Q: What is the target?

A: It is a GIY-YIG nuclease family protein from Pelagerythrobacter marinus, possibly just one domain of it.

Q: Here is its sequence: MSVYFMTCRSLGQVKIGHSCNPQRRLETLQSGCPMPLVIEATMRGGRAQEMALHSRFAAHRRQGEWFELTPEIDALITERRRAQNDKWFKRQGLVSELEKAA

And here is the starting nanobody: EVQLVESGGGLVEAGGSLRLSCVASGLISSIDSMAWFRQVPGQEREFVSHIFWSDRSKYYADSVKGRFTISRDNAKNAMYLQMNELKPDDTAVYYCAARGRYGFGGITVSNAKFWGQGTQVTVSS

Computed backbone of the complex, before any changes:
């Protein structure tokens, strides 16, 4: 359901994958990786969206679903993080407006 | 380890202005976002404003939107809250909060990693 961008900033790499539970996926991968991993952004989509991103960034692939964390990919992550954060704060405001009515 | 020190609080008449500062020291490279909360005795800490460290995106509680402005000074590792058109209802202890790198979403009382000791703001009618 969600495409995720999982970064390993210490190695300058990002995994672009899809999962119905990205947080559980992170926990699984982190248990086998000594370097910190962080899901910095997600977007709607499954295999088709993931494959489109893999094709778009093919020149920067390192291994498997891992890519160099280039300025272009980092900019995309930043844009998605901002969009998700906007939604998160809007959701907090909706809860506050409902509490005002109570 | 990060230490946060607030300053700039005080007594001001309704309609006045104050500028709060929060200076971060220590392992500041671990900070991803910062926020202001406020607390009246006997109540829970209330969200006021939030800024993301990397892209400087800013967010405000509805009660302060248009009156308060959050900003950041990279060189001084400082966050500011410009408070204009102050009302007696703005009277509270204001706290600076910070959090390390995280996926997405804002700082909450439960997920904040570091807190300052607070600075008192009192708005007289």
């Amino acid at each position: 359901m969600s495409v995720y961008f999982m970064t390993c900033r210490s190695l300058g790499q990002v995994k672009i994958g899809h999962s119905c539970n990205p947080q559980r996926r992170l926990e699984t991968l982190q248990s086998g990786c000594p370097m910190p991993l962080v899901i910095e952004a997600t977007m709607r989509g499954g295999r088709a969206q993931e494959m489109a991103l893999h094709s778009r960034f093919a020149a920067h692939r390192r291994q498997g679903e891992w890519f160099e964390l280039t300025p272009e990919i980092d900019a995309l992550i930043t844009e998605r993080r901002r969009a998700q954060n906007d939604k998160w704060f809007k959701r907090q405001g909706l809860v506050s407006e409902l509490e005002k009515a109570a | 380890e990060v230490q946060l020190v607030e300053s700039g609080g005080g007594l001001v008449e309704a309609g006045g202005s104050l500028r709060l500062s929060c200076v971060a020291s220590g392992l500041i490279s671990s900070i991803d976002s910062m926020a202001w909360f406020r607390q009246v005795p006997g109540q829970e800490r209330e969200f006021v404003s939030h800024i993301f460290w990397s892209d400087r995106s800013k967010y405000y509680a509805d009660s302060v939107k248009g009156r308060f402005t959050i900003s950041r000074d990279n060189a001084k590792n400082a966050m500011y809250l410009q408070m204009n058109e102050l009302k007696p209802d703005d009277t509270a202890v204001y706290y600076c909060a910070a959090r390390g790198r995280y996926g997405f979403g804002g700082i909450t009382v439960s997920n904040a990693k570091f807190w300052g000791q607070g600075t008192q703001v009192t708005v007289s009618s």

Numbering sequentially along each chain, where is the site?

A: The binder sits against a target helix spanning R81 to F89 and a strand carrying V38 and E40. All structures and binding outcomes here are computational estimates, and none has been measured.

Q: The first mutant has G105D and G106N in CDR3. G105 makes a backbone hydrogen bond to target N85, and G106 grazes target W88 and F89. Is that a gain, a loss or neutral for binding?

A: A large predicted loss, with no reliable pose. The loop may need glycine's small size or flexibility at one of these positions.

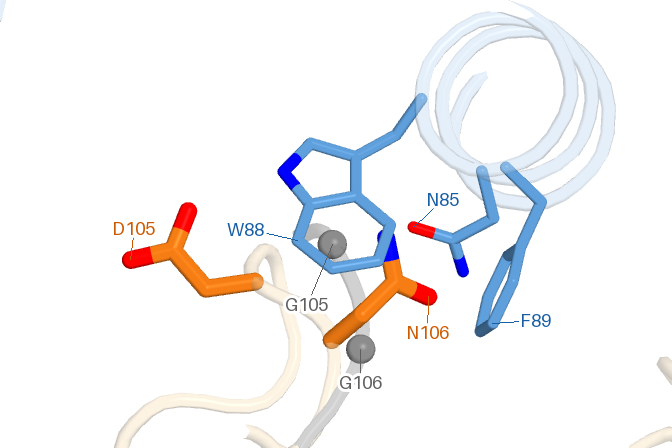
G105D and G106N are overlaid on the starting pose near target N85, W88 and F89, with old side chains gray, new ones orange and target residues blue. Dashes in these pictures mark polar contacts in a single prediction; a bond that most other predictions lack is treated as absent in the text.

Q: Binder H50 and F52 rest on target F89, F52 also on N85, while binder R101 touches target V38 and pairs with E40 near R9. Weaker or stronger with H50L, F52S and R101L?

A: Much weaker, by prediction. The binder cannot be placed confidently, perhaps because two rings around target F89 are gone.

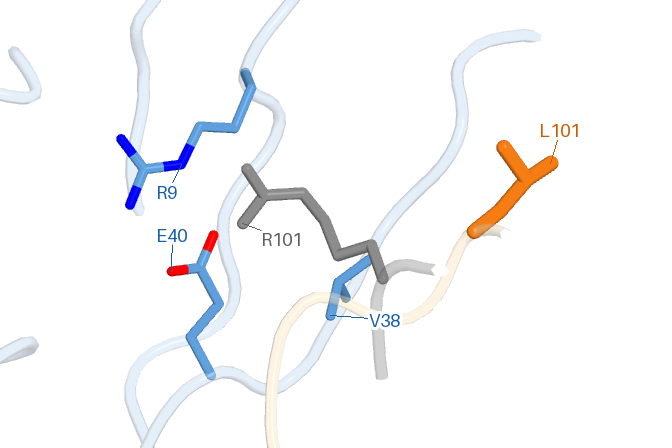
R101L is overlaid on the starting pose near target R9, V38 and E40.

Q: Binder Y59 hydrogen-bonds to target D86 and touches F89, F104 meets target Q84, and G106 skims target W88 and F89. Do Y59K, F104Y and G106L help or harm?

A: They harm predicted binding badly. No dependable pose emerges to show which change is responsible.

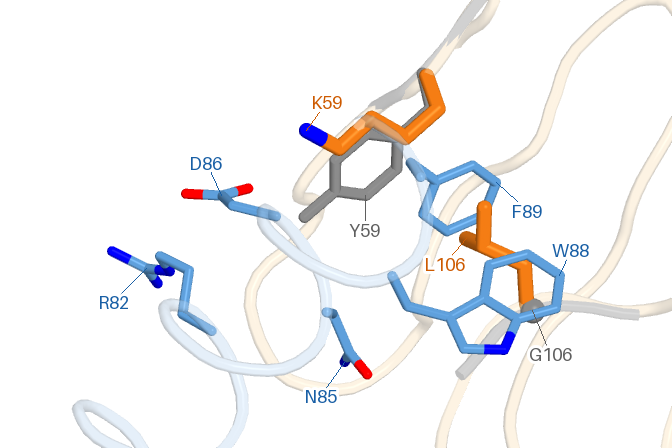
Y59K and G106L are overlaid on the starting pose near target D86, W88 and F89.

Q: How would you label H50R with F52Q, replacing the two CDR2 rings that lean on target F89?

A: A large computed loss, with no settled pose. Only these positions change, so at least one ring probably matters.

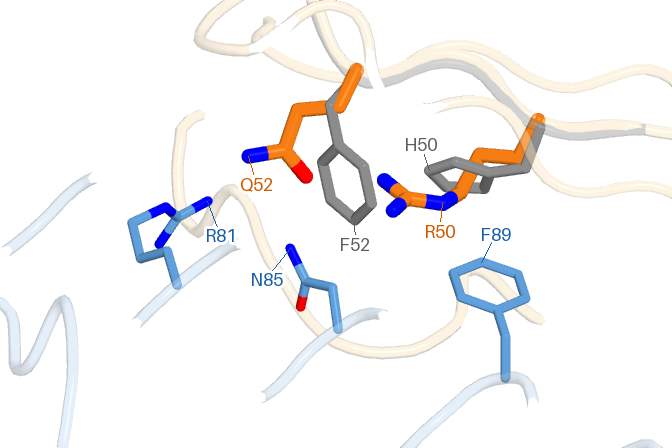
H50R and F52Q are overlaid on the starting pose near target N85 and F89.

Q: Binder D55 forms a salt bridge with target R82, and G105 bonds to target N85. Weaker or stronger with D55Q and G105H?

A: Neither, as modelled, so the starting design remains the current lead. Q55 lies against target R81 and R82, and H105 against W88. That packing may offset the lost polar bonds.

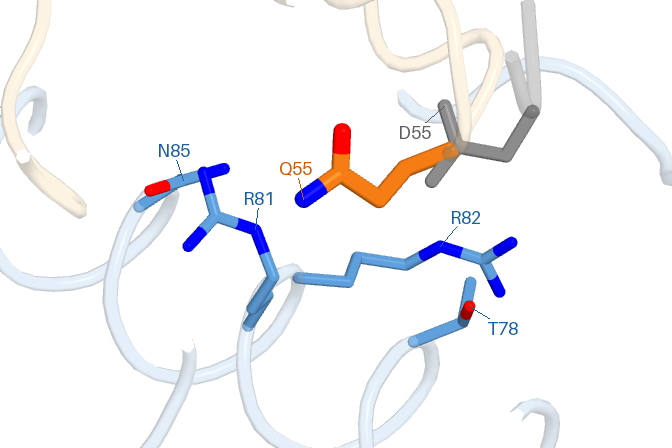
D55Q is shown with target T78, R81, R82 and N85.

Q: F52K replaces the ring on target N85 and F89, and G106V the glycine beside target W88 and F89. Plainly, do they help or harm?

A: They are predicted to harm binding greatly, and the placement is uncertain. Lysine may suit the aromatic surface poorly, or valine may crowd the loop.

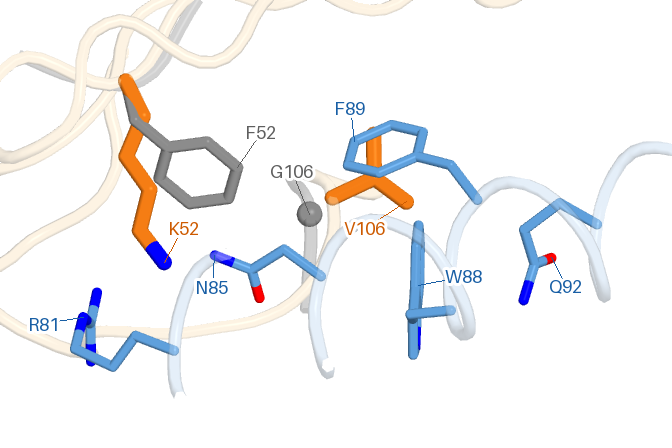
F52K and G106V are overlaid on the starting pose near target N85, W88 and F89.

Q: D55E lengthens the acid paired with target R82, and Y59N removes the ring on target D86 and F89. Gain, loss or neutral?

A: A predicted loss, without a trustworthy pose. Glutamate keeps the charge, so the missing tyrosine seems the likelier cause.

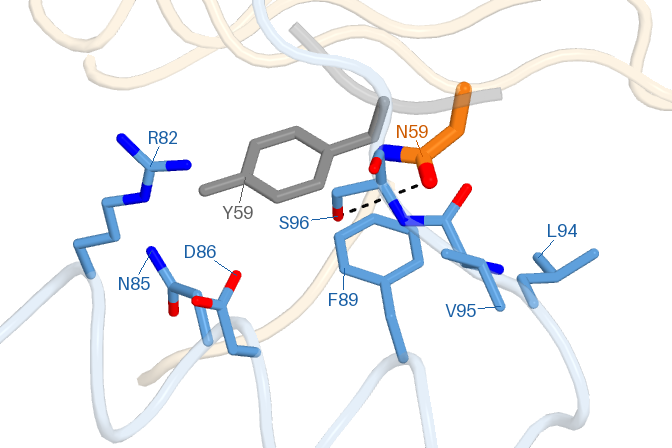
Y59N is shown with target N85, D86 and F89.

Q: Binder F104 touches target Q84, and G105 bonds to target N85. Weaker or stronger with F104T and G105Q?

A: About the same in prediction, so neither is kept. The pose shifts: T104 meets target A41, and Q105 keeps the backbone bond while reaching target W88. New contacts with target P36, V38 and R81 may balance binder R101 losing its salt bridge.

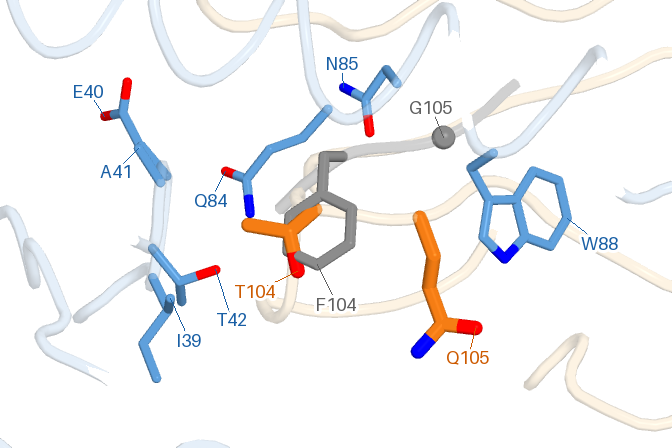
F104T and G105Q are shown with target A41, Q84, N85 and W88.

Q: Binder R56 has no steady partner, R101 sits by target R9, V38 and E40, and G105 bonds to target N85. Do R56D, R101G and G105T help or harm?

A: They help predicted binding, and this mutant becomes the current lead. G101 bonds backbone to backbone with target I39, while T105 keeps the N85 bond and packs against target W88. Binder Y102 gains a bond to target Q23, and binder D55 replaces D32 as the salt-bridge partner of target R81. Removing a bulky positive charge near target R9 may let the loop settle against the strand, though no change is isolated.

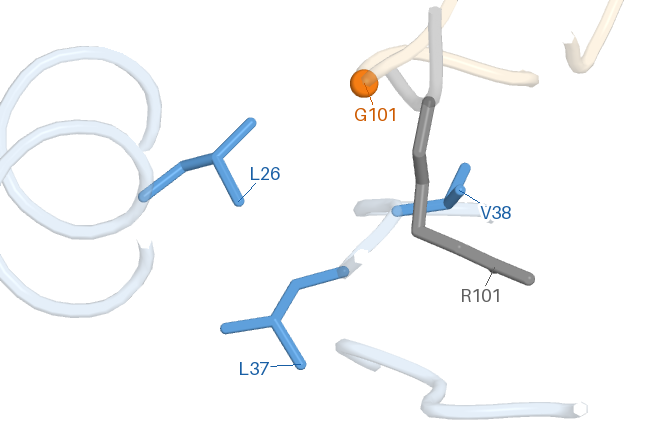
R101G is shown near target L26, L37 and V38, with the earlier binder overlaid on the mutant's pose.

Q: In the current lead, D32 touches target V38, F52 covers target N85 and F89, and I107 brushes target W88. What label do D32F, F52L and I107V get?

A: A large modelled loss. F32 meets target V38 and R81, but L52 no longer reaches F89 and V107 has no steady contact. Thinner coverage of the target's two rings may be the cost.

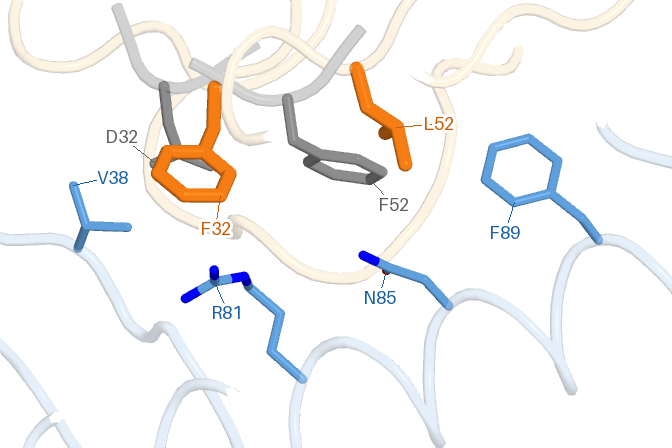
D32F and F52L are shown with target V38, R81, N85 and F89.

Q: Binder S54 just reaches target R81, and G101 bonds to target I39. Weaker or stronger with S54I and G101F?

A: Weaker, the prediction says. I54 packs against target E40 and R81, but binder positions 101 and 103 both lose their backbone bonds to target I39. Phenylalanine probably pushes the loop off the strand.

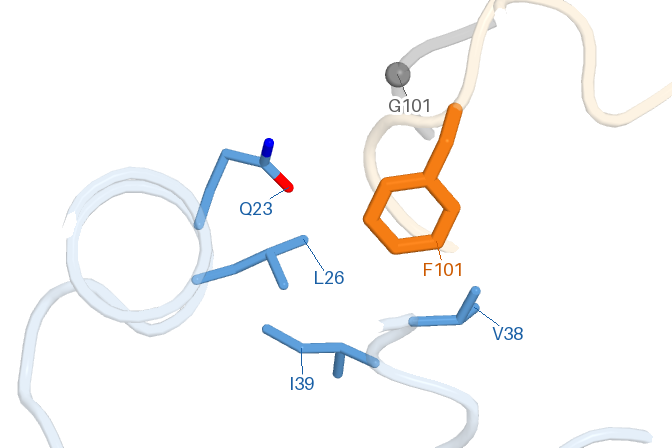
G101F is shown near target Q23, V38 and I39, with the earlier binder overlaid on the mutant's pose.

Q: Binder Y59 lies on target N85, D86 and F89, and G106 lightly touches the same helix. Do Y59T and G106I help or harm?

A: They harm expected binding severely, leaving no convincing pose. Threonine may be too short, or isoleucine too bulky.

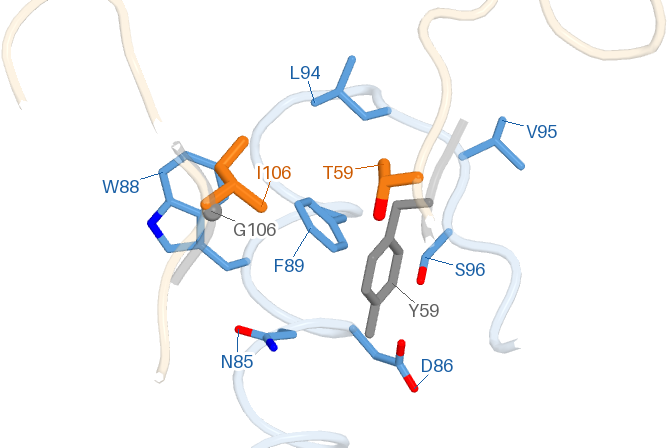
Y59T and G106I are shown with target N85, D86, W88 and F89.

Q: Binder S30 grazes target P36, and S57 has no steady contact. Are S30F and S57R a gain, a loss or neutral?

A: A predicted gain, and both enter the current lead. F30 rests on target M35 and P36, a nonpolar patch suited to a ring. R57 forms a salt bridge with target D86 and touches target A101 and R82, despite the latter's like charge. Either change could account for the gain.

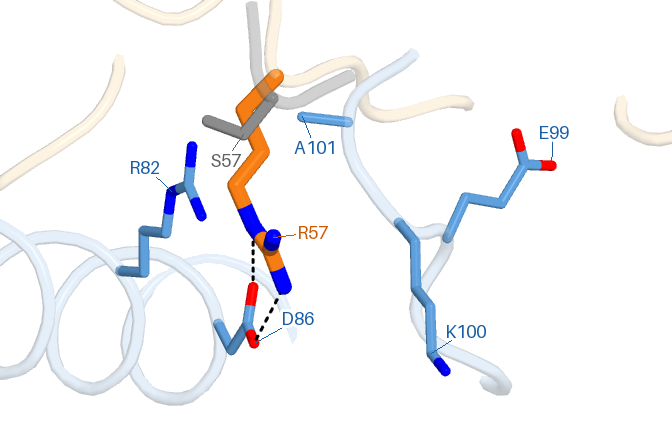
S57R is shown with target R82, D86 and A101.

Q: Binder F52 and Y59 both touch target N85 and F89, and Y59 bonds to target D86. Weaker or stronger with F52Y and Y59R?

A: Weaker, as computed. Both new residues hydrogen-bond to target N85, and R59 pairs with D86. However, Y52 leaves target F89, and the binder's framework loses contacts with target S96 and E97, which may outweigh those additions.

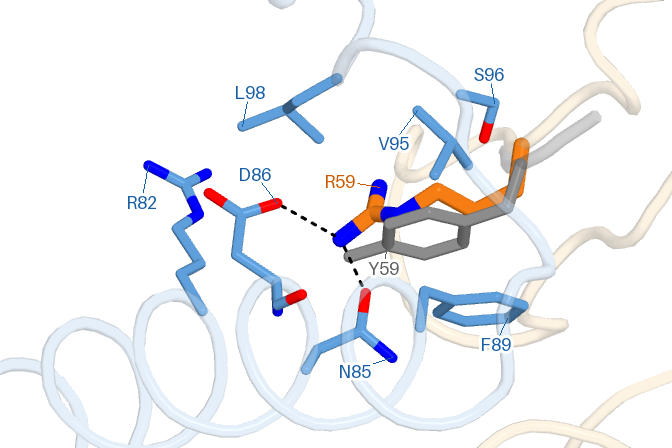
Y59R is shown with target N85, D86, F89 and S96.

Q: Binder S54 skims target R81, while Y102 touches target Q23 and L26 and bonds to Q23's backbone. Do S54T and Y102I help or harm?

A: They help, by prediction, and both join the current lead. T54 only brushes target R9, E40 and R81, while I102 packs against target Q23 and I39. A compact nonpolar side chain may fit beside the strand well enough to repay the lost hydrogen bond.

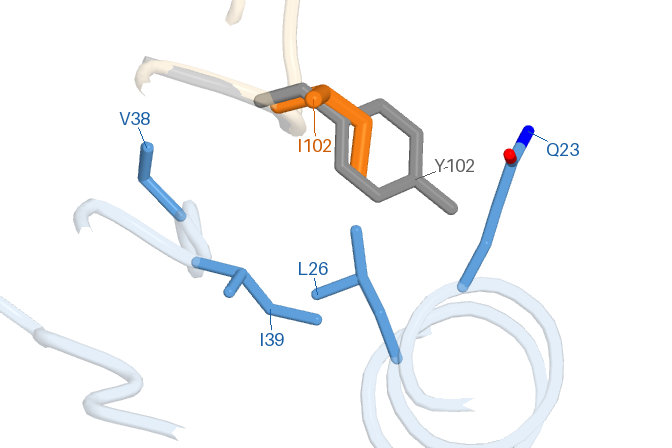
Y102I is shown with target Q23, L26, V38 and I39.

Q: Binder S29 grazes target P36, and D55 pairs with target R81 and R82. How would you label S29L with D55E?

A: Neutral for predicted binding, so the current lead stays. L29 still hardly meets P36, and E55 keeps both salt bridges, though binder D62 loses its bonds to target S96. Either acid appears to fit.

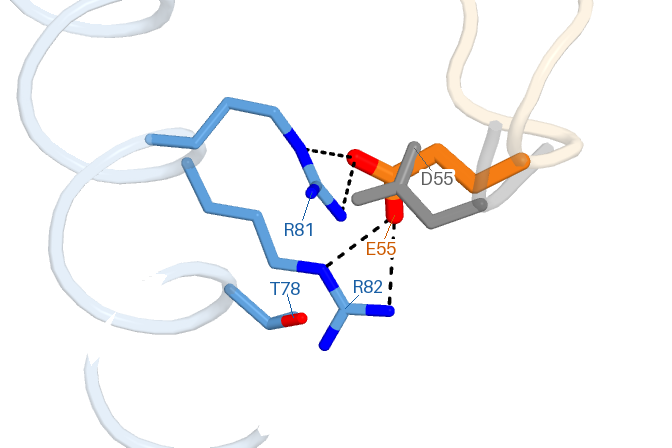
D55E is shown with target T78, R81 and R82.

Q: Binder Y59 bonds to target D86, G101 to target I39, and T105 to target N85 beside W88. Weaker or stronger with Y59R, G101A and T105D?

A: Far weaker in prediction. R59 pairs with D86, A101 keeps the I39 bond, and D105 hydrogen-bonds to W88. Binder positions 103 and 105 lose their backbone bonds to N85, though F104 gains one. That rearrangement or the missing tyrosine may be responsible.

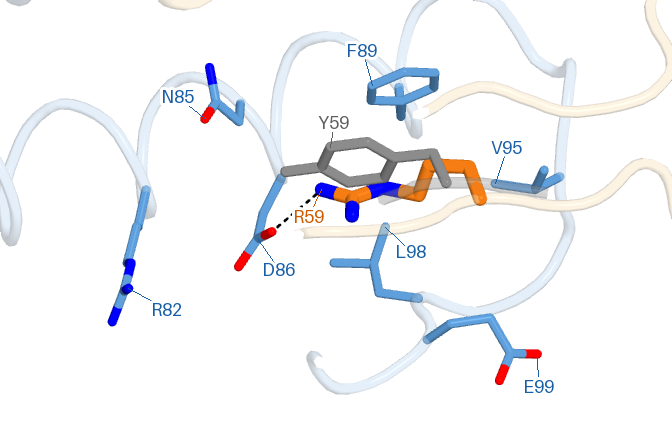
Y59R is shown with target R82, N85, D86 and F89.

Q: Which design comes out best overall?

A: The one carrying S30F, S54T, R56D, S57R, R101G, Y102I and G105T. It has a confidently modelled interface and is predicted to bind far better than the start.

Its sequence is: EVQLVESGGGLVEAGGSLRLSCVASGLISFIDSMAWFRQVPGQEREFVSHIFWTDDRKYYADSVKGRFTISRDNAKNAMYLQMNELKPDDTAVYYCAARGGIGFTGITVSNAKFWGQGTQVTVSS

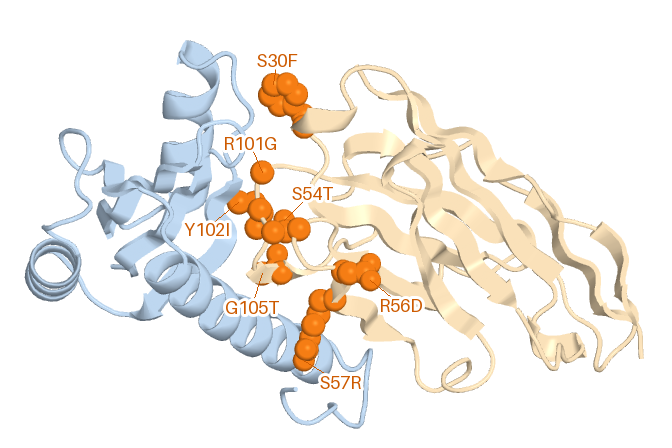
The whole final complex shows the target in pale blue and the binder in pale orange, with side chains that differ from the start as orange spheres.

Q: What does this target want from a binder?

A: The predictions favor rings around target F89, supplied by binder F47, H50, F52 and Y59, with Y59 also bonding to target D86. Along that helix, binder D55 pairs with target R81 and R82, binder R57 with target D86, and binder T105 and T108 cover target W88.

At the strand, they favor a closely fitting CDR3, with G101 and G103 bonding to the backbone of target I39 and nonpolar I102 and F104 packing alongside. At the edges, binder F30 covers target M35 and P36, while framework D62 and K65 reach target S96 and E99.

They disfavor replacing binder H50, F52, Y59 or G106, placing a large nonpolar residue at 101, or putting aspartate at 105. Every such mutant fares worse, although each carries other changes, so the individual blame remains an inference.